Client: The target is an RNA pseudouridylate synthase from Eubacteriales: MTNFQVPDIIYEDNHILVAVKPPGMLSQADRTAAPDILSLLKRDLAIRFGKLGEAYLGLVHRLDRPTSGLMVFAKTSKAAARLSESFRTREVRKLYLAVTRGIPDINQGVMKDFLSKKESEGRVQVGDDVKDGYHAELSWEVIFRDQGRGEGLLVIDLITGRRHQIRAQMAAHDLPILGDRRYGLMDARDLEVPTVALHAYGLSFLHPVRKETMTFYVAPSINPSFAEEHLKSLTYTKIQMKIPPAHDFTGLNL

The starting minibinder is: MDDFEKFIKQVEKQIKKLEKLLDKNGKNAKLENFKNLQISAVDLEALKAALEKVKKARGKNEEEKRKGMHEFAKFLIAIELKFKKK

The predicted pose of the binder on its target:
């Protein structure tokens, strides 16, 4: 039996479902025959509850195909509407981990840019000449420096959620993400890893019915572009230094 | 009957149907209720083994039962994706 990378469900109740998207999997179906997490989770629900047709599952946010990590889904249309509103009004906290080509000179920073509405040559454009584009903001902090390779491990607090935002902004600021086939350096080092070293690590939101804050963390072990030392640095930091105020890792992290 | 026992009973029923179809046809079997899944005797034995793993959650809490059923669903989906690639 061939093992295929099928999404794990890490939390589920009557209203929501939290799962981990593998790198390389689509968020929802497109014109290709490639698998997508939304359809596979609908199938999972149909199998478990004996449904002949598709189970309902609402998509409320997306990750880029090569990006791995946490996603939340709605099991009712009402939950979908409420979660969608939370994403639109920036009431959801989203933390990412990224391995960058290059190490920032400072320990933390903020990137505020304008991103184009359309791709040009397969890339979202960043800069002043896209003034009619979308506002994009993220903050970042360095948590591990690989001086030998000139690479950083960053935690990113994603303030806005634009198409390709992290990948495009990081590349525009001379910190392209390791393994990115679209915005990266695409040199021998990038080709050594199978996917972008970008992972939706932490997700915090208001439960759409119970109105309590839900917080989840999942290490990037599912993403093969993260090395063992990256995983170890997360564990060491949490144990040794306490979680800093800018990074609340109070949820499950295994 | 709770959802966990309903799930096990339903899967056992489908496995018995697949066994009968394989005995009758001698090769691959196709079952409409599994979304036109084509399954070999080897895959059927793997499904039986996967079901036995789910049964180990019998008598445990609802979270362990859900995890068991989800693991079975993942296994079946993996088979379905293997077939779709052909």

Consultant: Every structure and outcome here comes from computer prediction, not from an assay.

Client: The first design has glutamate in place of Asp43, leucine in place of His70 and lysine in place of Phe75. Only His70, on the binder's third helix, engages the target, contacting Asp8 and hydrogen-bonding to Asp44 and Ile9's backbone. What is the impact on binding?

Consultant: Strongly negative, by prediction, with no reliable pose. Leucine cannot make those hydrogen bonds, which may explain it.

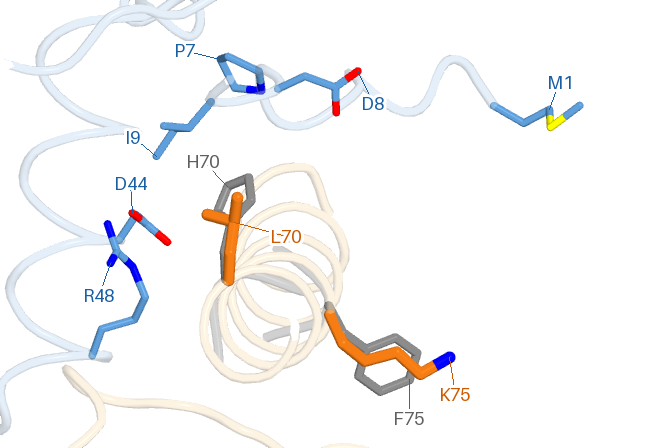
Leucine in place of His70 and lysine in place of Phe75 near target Ile9 and Asp44, with old side chains gray, new ones orange and target residues blue. Dashes in these pictures mark polar contacts in a single prediction; only those that persist from model to model count as bonds in the text.

Client: How does binding shift with arginine in place of Asp43, histidine in place of Ala73 and tyrosine in place of Lys84? Ala73 sits against target Asp44 and Ile47; Lys84 grazes target Ala33.

Consultant: Predicted binding shifts far downward, and the pose becomes uncertain. Histidine may be too bulky for alanine's spot.

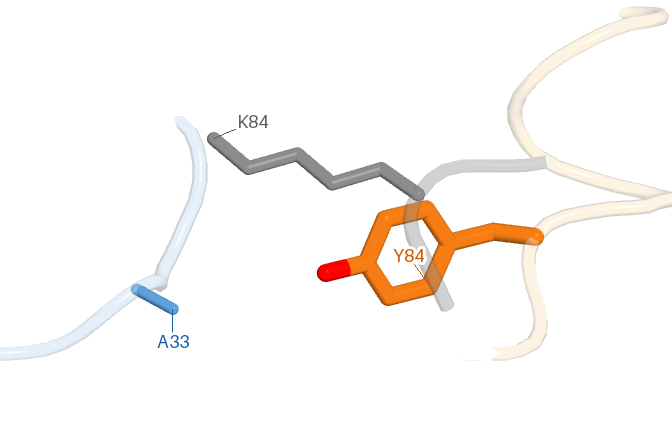
Tyrosine in place of Lys84, overlaid on the earlier pose, with target Ala33.

Client: Could leucine in place of Phe34, glycine in place of Ala46 and methionine in place of Arg66 boost binding? Loop residue Phe34 brushes target Arg43, Ala46 has no regular partner, and Arg66 meets target Glu12.

Consultant: No, binding is expected to stay level, so we keep the starting design. Methionine leans on target Phe49 instead, perhaps an even trade.

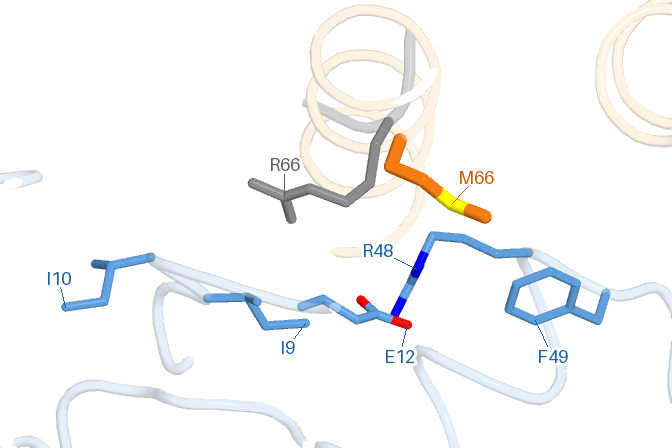
Methionine in place of Arg66, with target Glu12 and Phe49.

Client: Are histidine in place of Asp43, glutamine in place of Arg66 and aspartate in place of Lys74 likely to be harmful? Lys74 rests on target Val6 and forms a salt bridge with Asp8.

Consultant: Yes, very harmful in the prediction, which finds no convincing pose. Aspartate would put a negative charge beside target Asp8, plausibly turning attraction into repulsion.

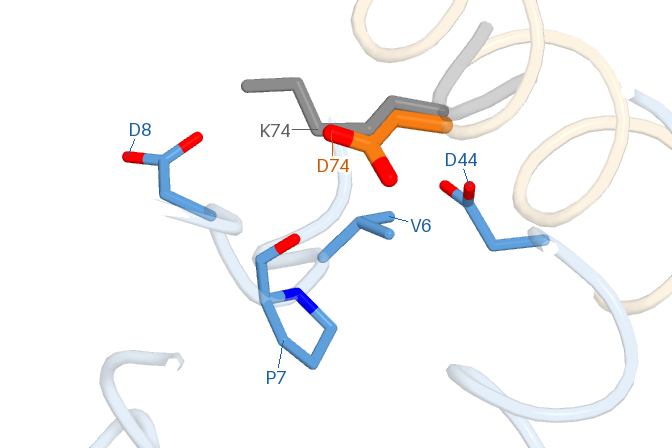
Aspartate in place of Lys74, overlaid on the earlier pose, with target Val6 and Asp8.

Client: Do tyrosine in place of Lys35, arginine in place of His70 and leucine in place of Lys82 strengthen the hold? Lys35 lies against target Arg43, while Lys82 is free of the target.

Consultant: No, modelled binding gets weaker. Tyr35 makes a backbone hydrogen bond to target Arg43. Arg70 keeps the bond to target Ile9 but loses the one to Asp44, suggesting it only partly replaces histidine.

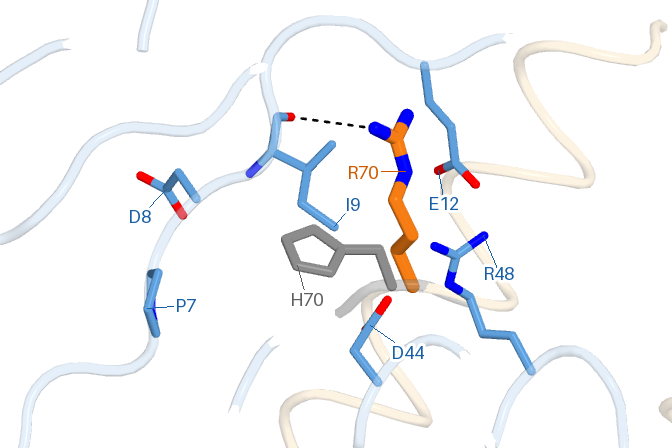
Arginine in place of His70, with target Ile9, Asp44 and Arg48.

Client: Does binding improve on the working design with isoleucine in place of Asp43, glutamate in place of Ala73, proline in place of Glu80 and glutamate in place of Lys84? Glu80 forms a salt bridge with target Arg43.

Consultant: No, predicted binding declines steeply, leaving no trustworthy pose. Glu73 could crowd and repel target Asp44, while proline removes the bridge and may distort the third helix.

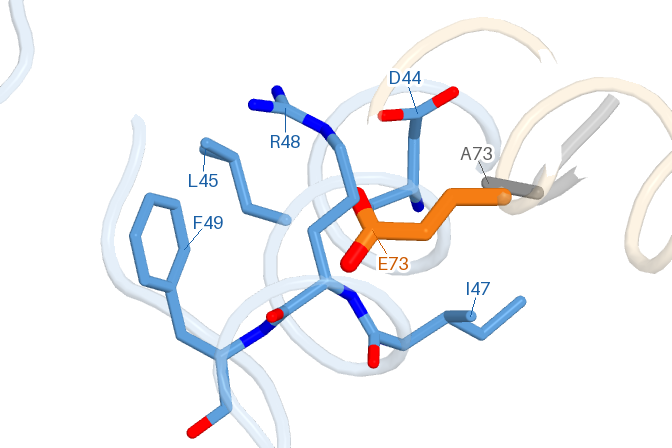
Glutamate in place of Ala73, overlaid on the earlier pose, with target Asp44 and Ile47.

Client: What is the impact of arginine in place of Glu71, alanine in place of Glu80 and glutamine in place of Lys84? Glu71 sits near the like charge of target Asp8.

Consultant: Very negative, the prediction says. Arg71 finds no partner, Ala80 hardly reaches target Arg43, and binder Ile77 loses target Ile47. The missing salt bridge probably outweighs any relief from repulsion.

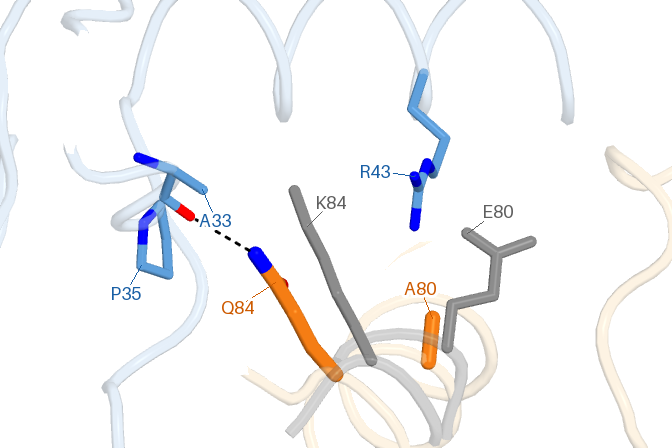
Alanine in place of Glu80 and glutamine in place of Lys84, with target Ala33, Pro35 and Arg43.

Client: How does binding shift with serine in place of Lys74, tyrosine in place of Phe75, and glutamine in place of both Leu76 and Glu80? Leu76 nestles against target Ile47.

Consultant: Sharply downward in the model, with no dependable pose. Both salt bridges are removed and a hydrophobic contact turns polar; any of these could contribute.

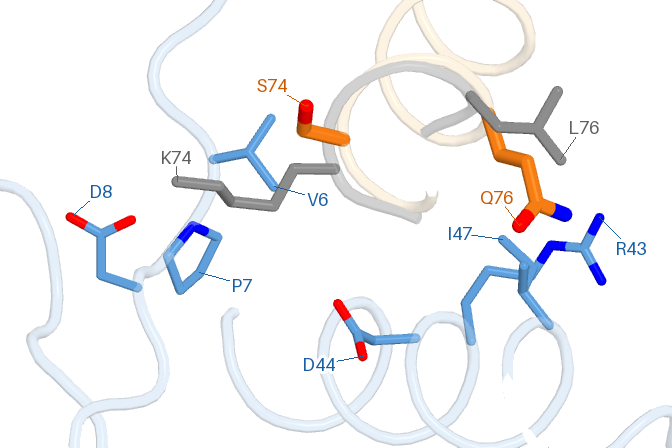
Serine in place of Lys74 and glutamine in place of Leu76, overlaid on the earlier pose, with target Asp8 and Ile47.

Client: Could asparagine in place of Asp43, methionine in place of Ala46, glutamine in place of Glu80 and arginine in place of Lys85 boost binding? Lys85 lies on target Phe4.

Consultant: No, they are predicted to reduce it greatly, despite new hydrogen bonds to the target's backbone elsewhere. Arg85 only skims target Phe4. Gln80 still touches target Arg43 but is neutral, hinting that charge matters there.

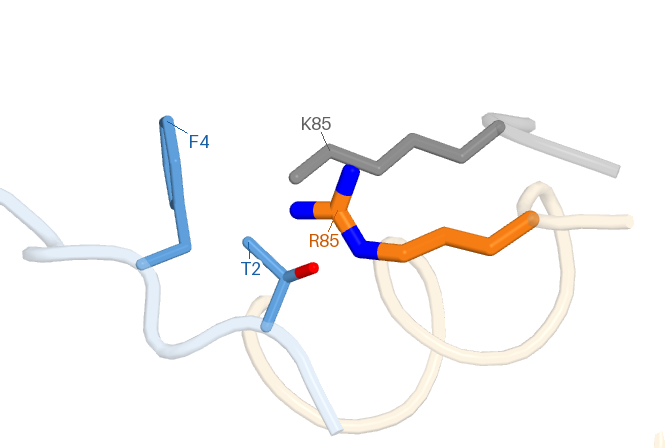
Arginine in place of Lys85, with target Thr2 and Phe4.

Client: Are arginine in place of Gln10, valine in place of Ile79 and glutamine in place of Phe83 likely to be harmful? Only Gln10, on the first helix, reaches the target, grazing Gly50.

Consultant: No, they are predicted to be beneficial, and this becomes the working design. Arg10 hydrogen-bonds to target Arg48's backbone and lies against Phe49 and Gly50. Its reach may suit this helix end, where backbone carbonyls tend to be exposed. The other changes make no lasting contact but could still contribute.

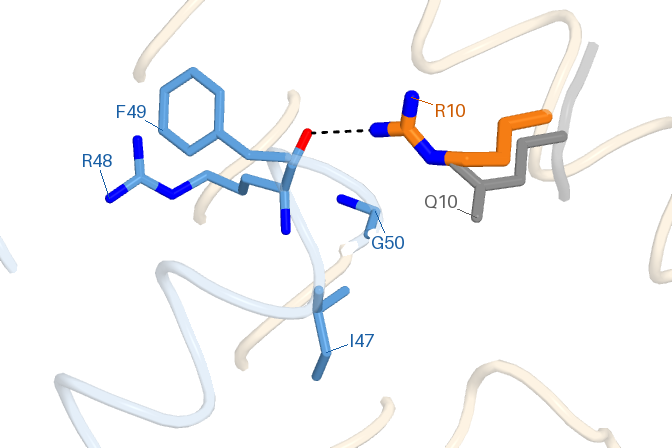
Arginine in place of Gln10, with target Arg48, Phe49 and Gly50.

Client: Do phenylalanine in place of Asp3, aspartate in place of Glu80 and valine in place of Leu81 strengthen the hold? Asp3 brushes target Phe49; Leu81 covers target Phe4, Pro35 and Leu40.

Consultant: No, computed binding gets weaker. Asp80 preserves the salt bridge, but the shorter valine retains only target Phe4. Phe3 settles on target Phe49 while Arg10 leaves it, and binder Phe7 loses target Ile47. Poorer packing is a plausible cause.

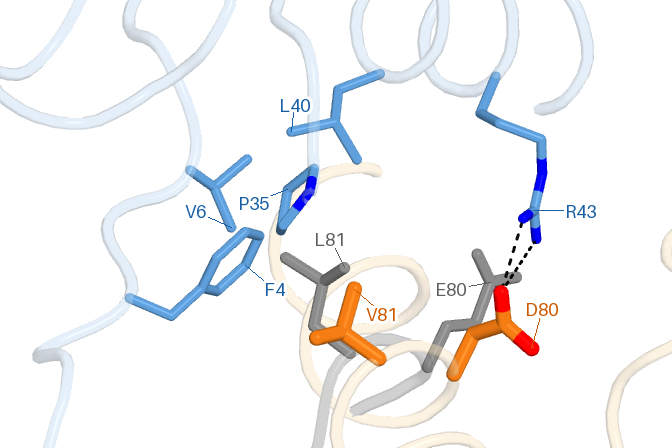
Valine in place of Leu81 and aspartate in place of Glu80, with target Phe4, Pro35, Leu40 and Arg43.

Client: Does binding improve with alanine in place of Lys35, tyrosine in place of His70, lysine in place of Ala73 and methionine in place of Glu80? Lys35 now lacks a regular partner; the rest keep their original contacts.

Consultant: No, predicted binding falls a long way, and the pose is unresolved. Larger residues at 70 and 73 may not fit around target Asp44, and methionine cannot form a salt bridge.

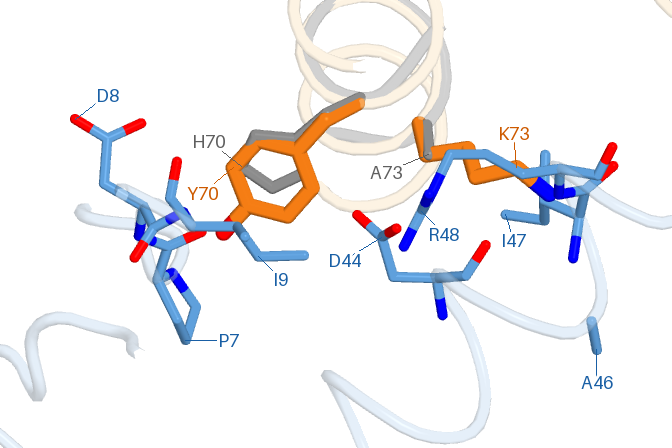
Tyrosine in place of His70 and lysine in place of Ala73, overlaid on the earlier pose, with target Ile9, Asp44 and Ile47.

Client: What is the impact of glutamate in place of Asn33, glutamate in place of Ala73 and methionine in place of Ile77? Asn33 skims target Arg43 and Leu52; Ile77 fits among target Val6, Arg43, Asp44 and Ile47.

Consultant: Heavily negative, as modelled, with no credible pose. Acidic, basic and aromatic replacements for Ala73 have all accompanied large drops, suggesting limited room, though none came alone.

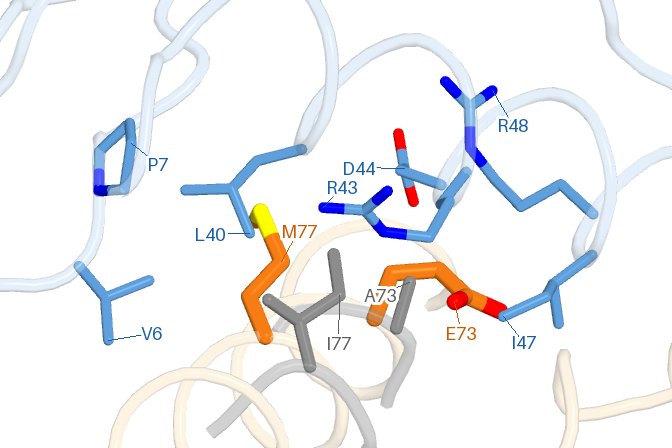
Methionine in place of Ile77 and glutamate in place of Ala73, with target Val6, Asp44 and Ile47.

Client: How does binding shift with serine in place of Asp2, phenylalanine in place of Leu22, valine in place of Asn33 and alanine in place of Glu62? Of these, only Asn33 touches the target, and lightly.

Consultant: Upward, by prediction, making this the working design. Ser2 and binder Phe4 meet the target's terminal Leu254, which Ala62 brushes. Binder Asp3 and Lys35 gain hydrogen bonds to the backbones of target Asn253 and Leu52, respectively. Removing acidic side chains may let the target's tail approach, though no change is isolated.

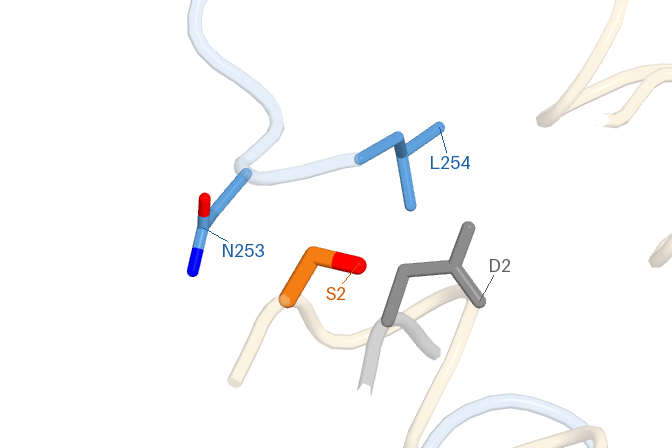
Serine in place of Asp2, with target Asn253 and Leu254.

Client: Could tryptophan in place of Phe34, threonine in place of Glu63 and glutamine in place of Leu76 boost binding? Phe34 now makes a backbone hydrogen bond to target Arg43, Glu63 grazes target Ile10 and Asp248, and Leu76 still meets target Ile47.

Consultant: No, they are expected to reduce it. Trp34 loses that bond, Thr63 loses contact, and Gln76 stays on target Ile47, probably a poorer match for a polar group. Binder residues 2 to 4 also release the target's tail, which the local contacts don't explain.

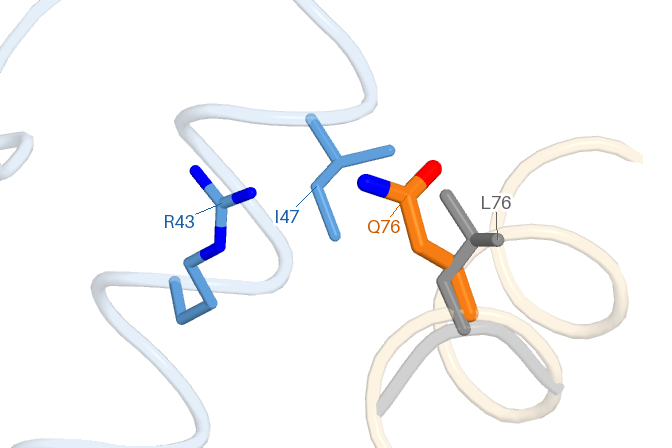
Glutamine in place of Leu76, with target Arg43 and Ile47.

Client: Which design is best overall?

Consultant: The one carrying Ser2, Arg10, Phe22, Val33, Ala62, Val79 and Gln83, predicted to bind better than the start, with a confidently modelled interface: MSDFEKFIKRVEKQIKKLEKLFDKNGKNAKLEVFKNLQISAVDLEALKAALEKVKKARGKNAEEKRKGMHEFAKFLIAVELKQKKK

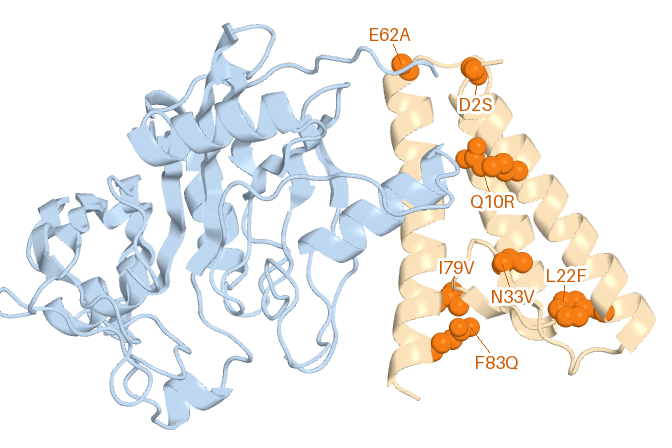
The final complex, with target pale blue, binder pale orange and side chains differing from the start as orange spheres.

Client: What does this target want from a binder?

Consultant: Since the changes came in groups, individual preferences are inferences. Along the third helix, the predictions favor histidine at 70 bonding to target Ile9 and Asp44, a small residue at 73, a positive charge at 74 facing target Asp8 and a negative one at 80 facing target Arg43. They favor hydrophobic residues at 76, 77 and 81, against target Ile47, Val6 and Leu40, respectively. At the edges, they favor arginine at 10 reaching target Arg48's backbone, and small, uncharged residues at 2 and 62 beside the target's tail. They disfavor replacing His70, enlarging Ala73, breaking either salt bridge, making position 76 polar or shortening Leu81.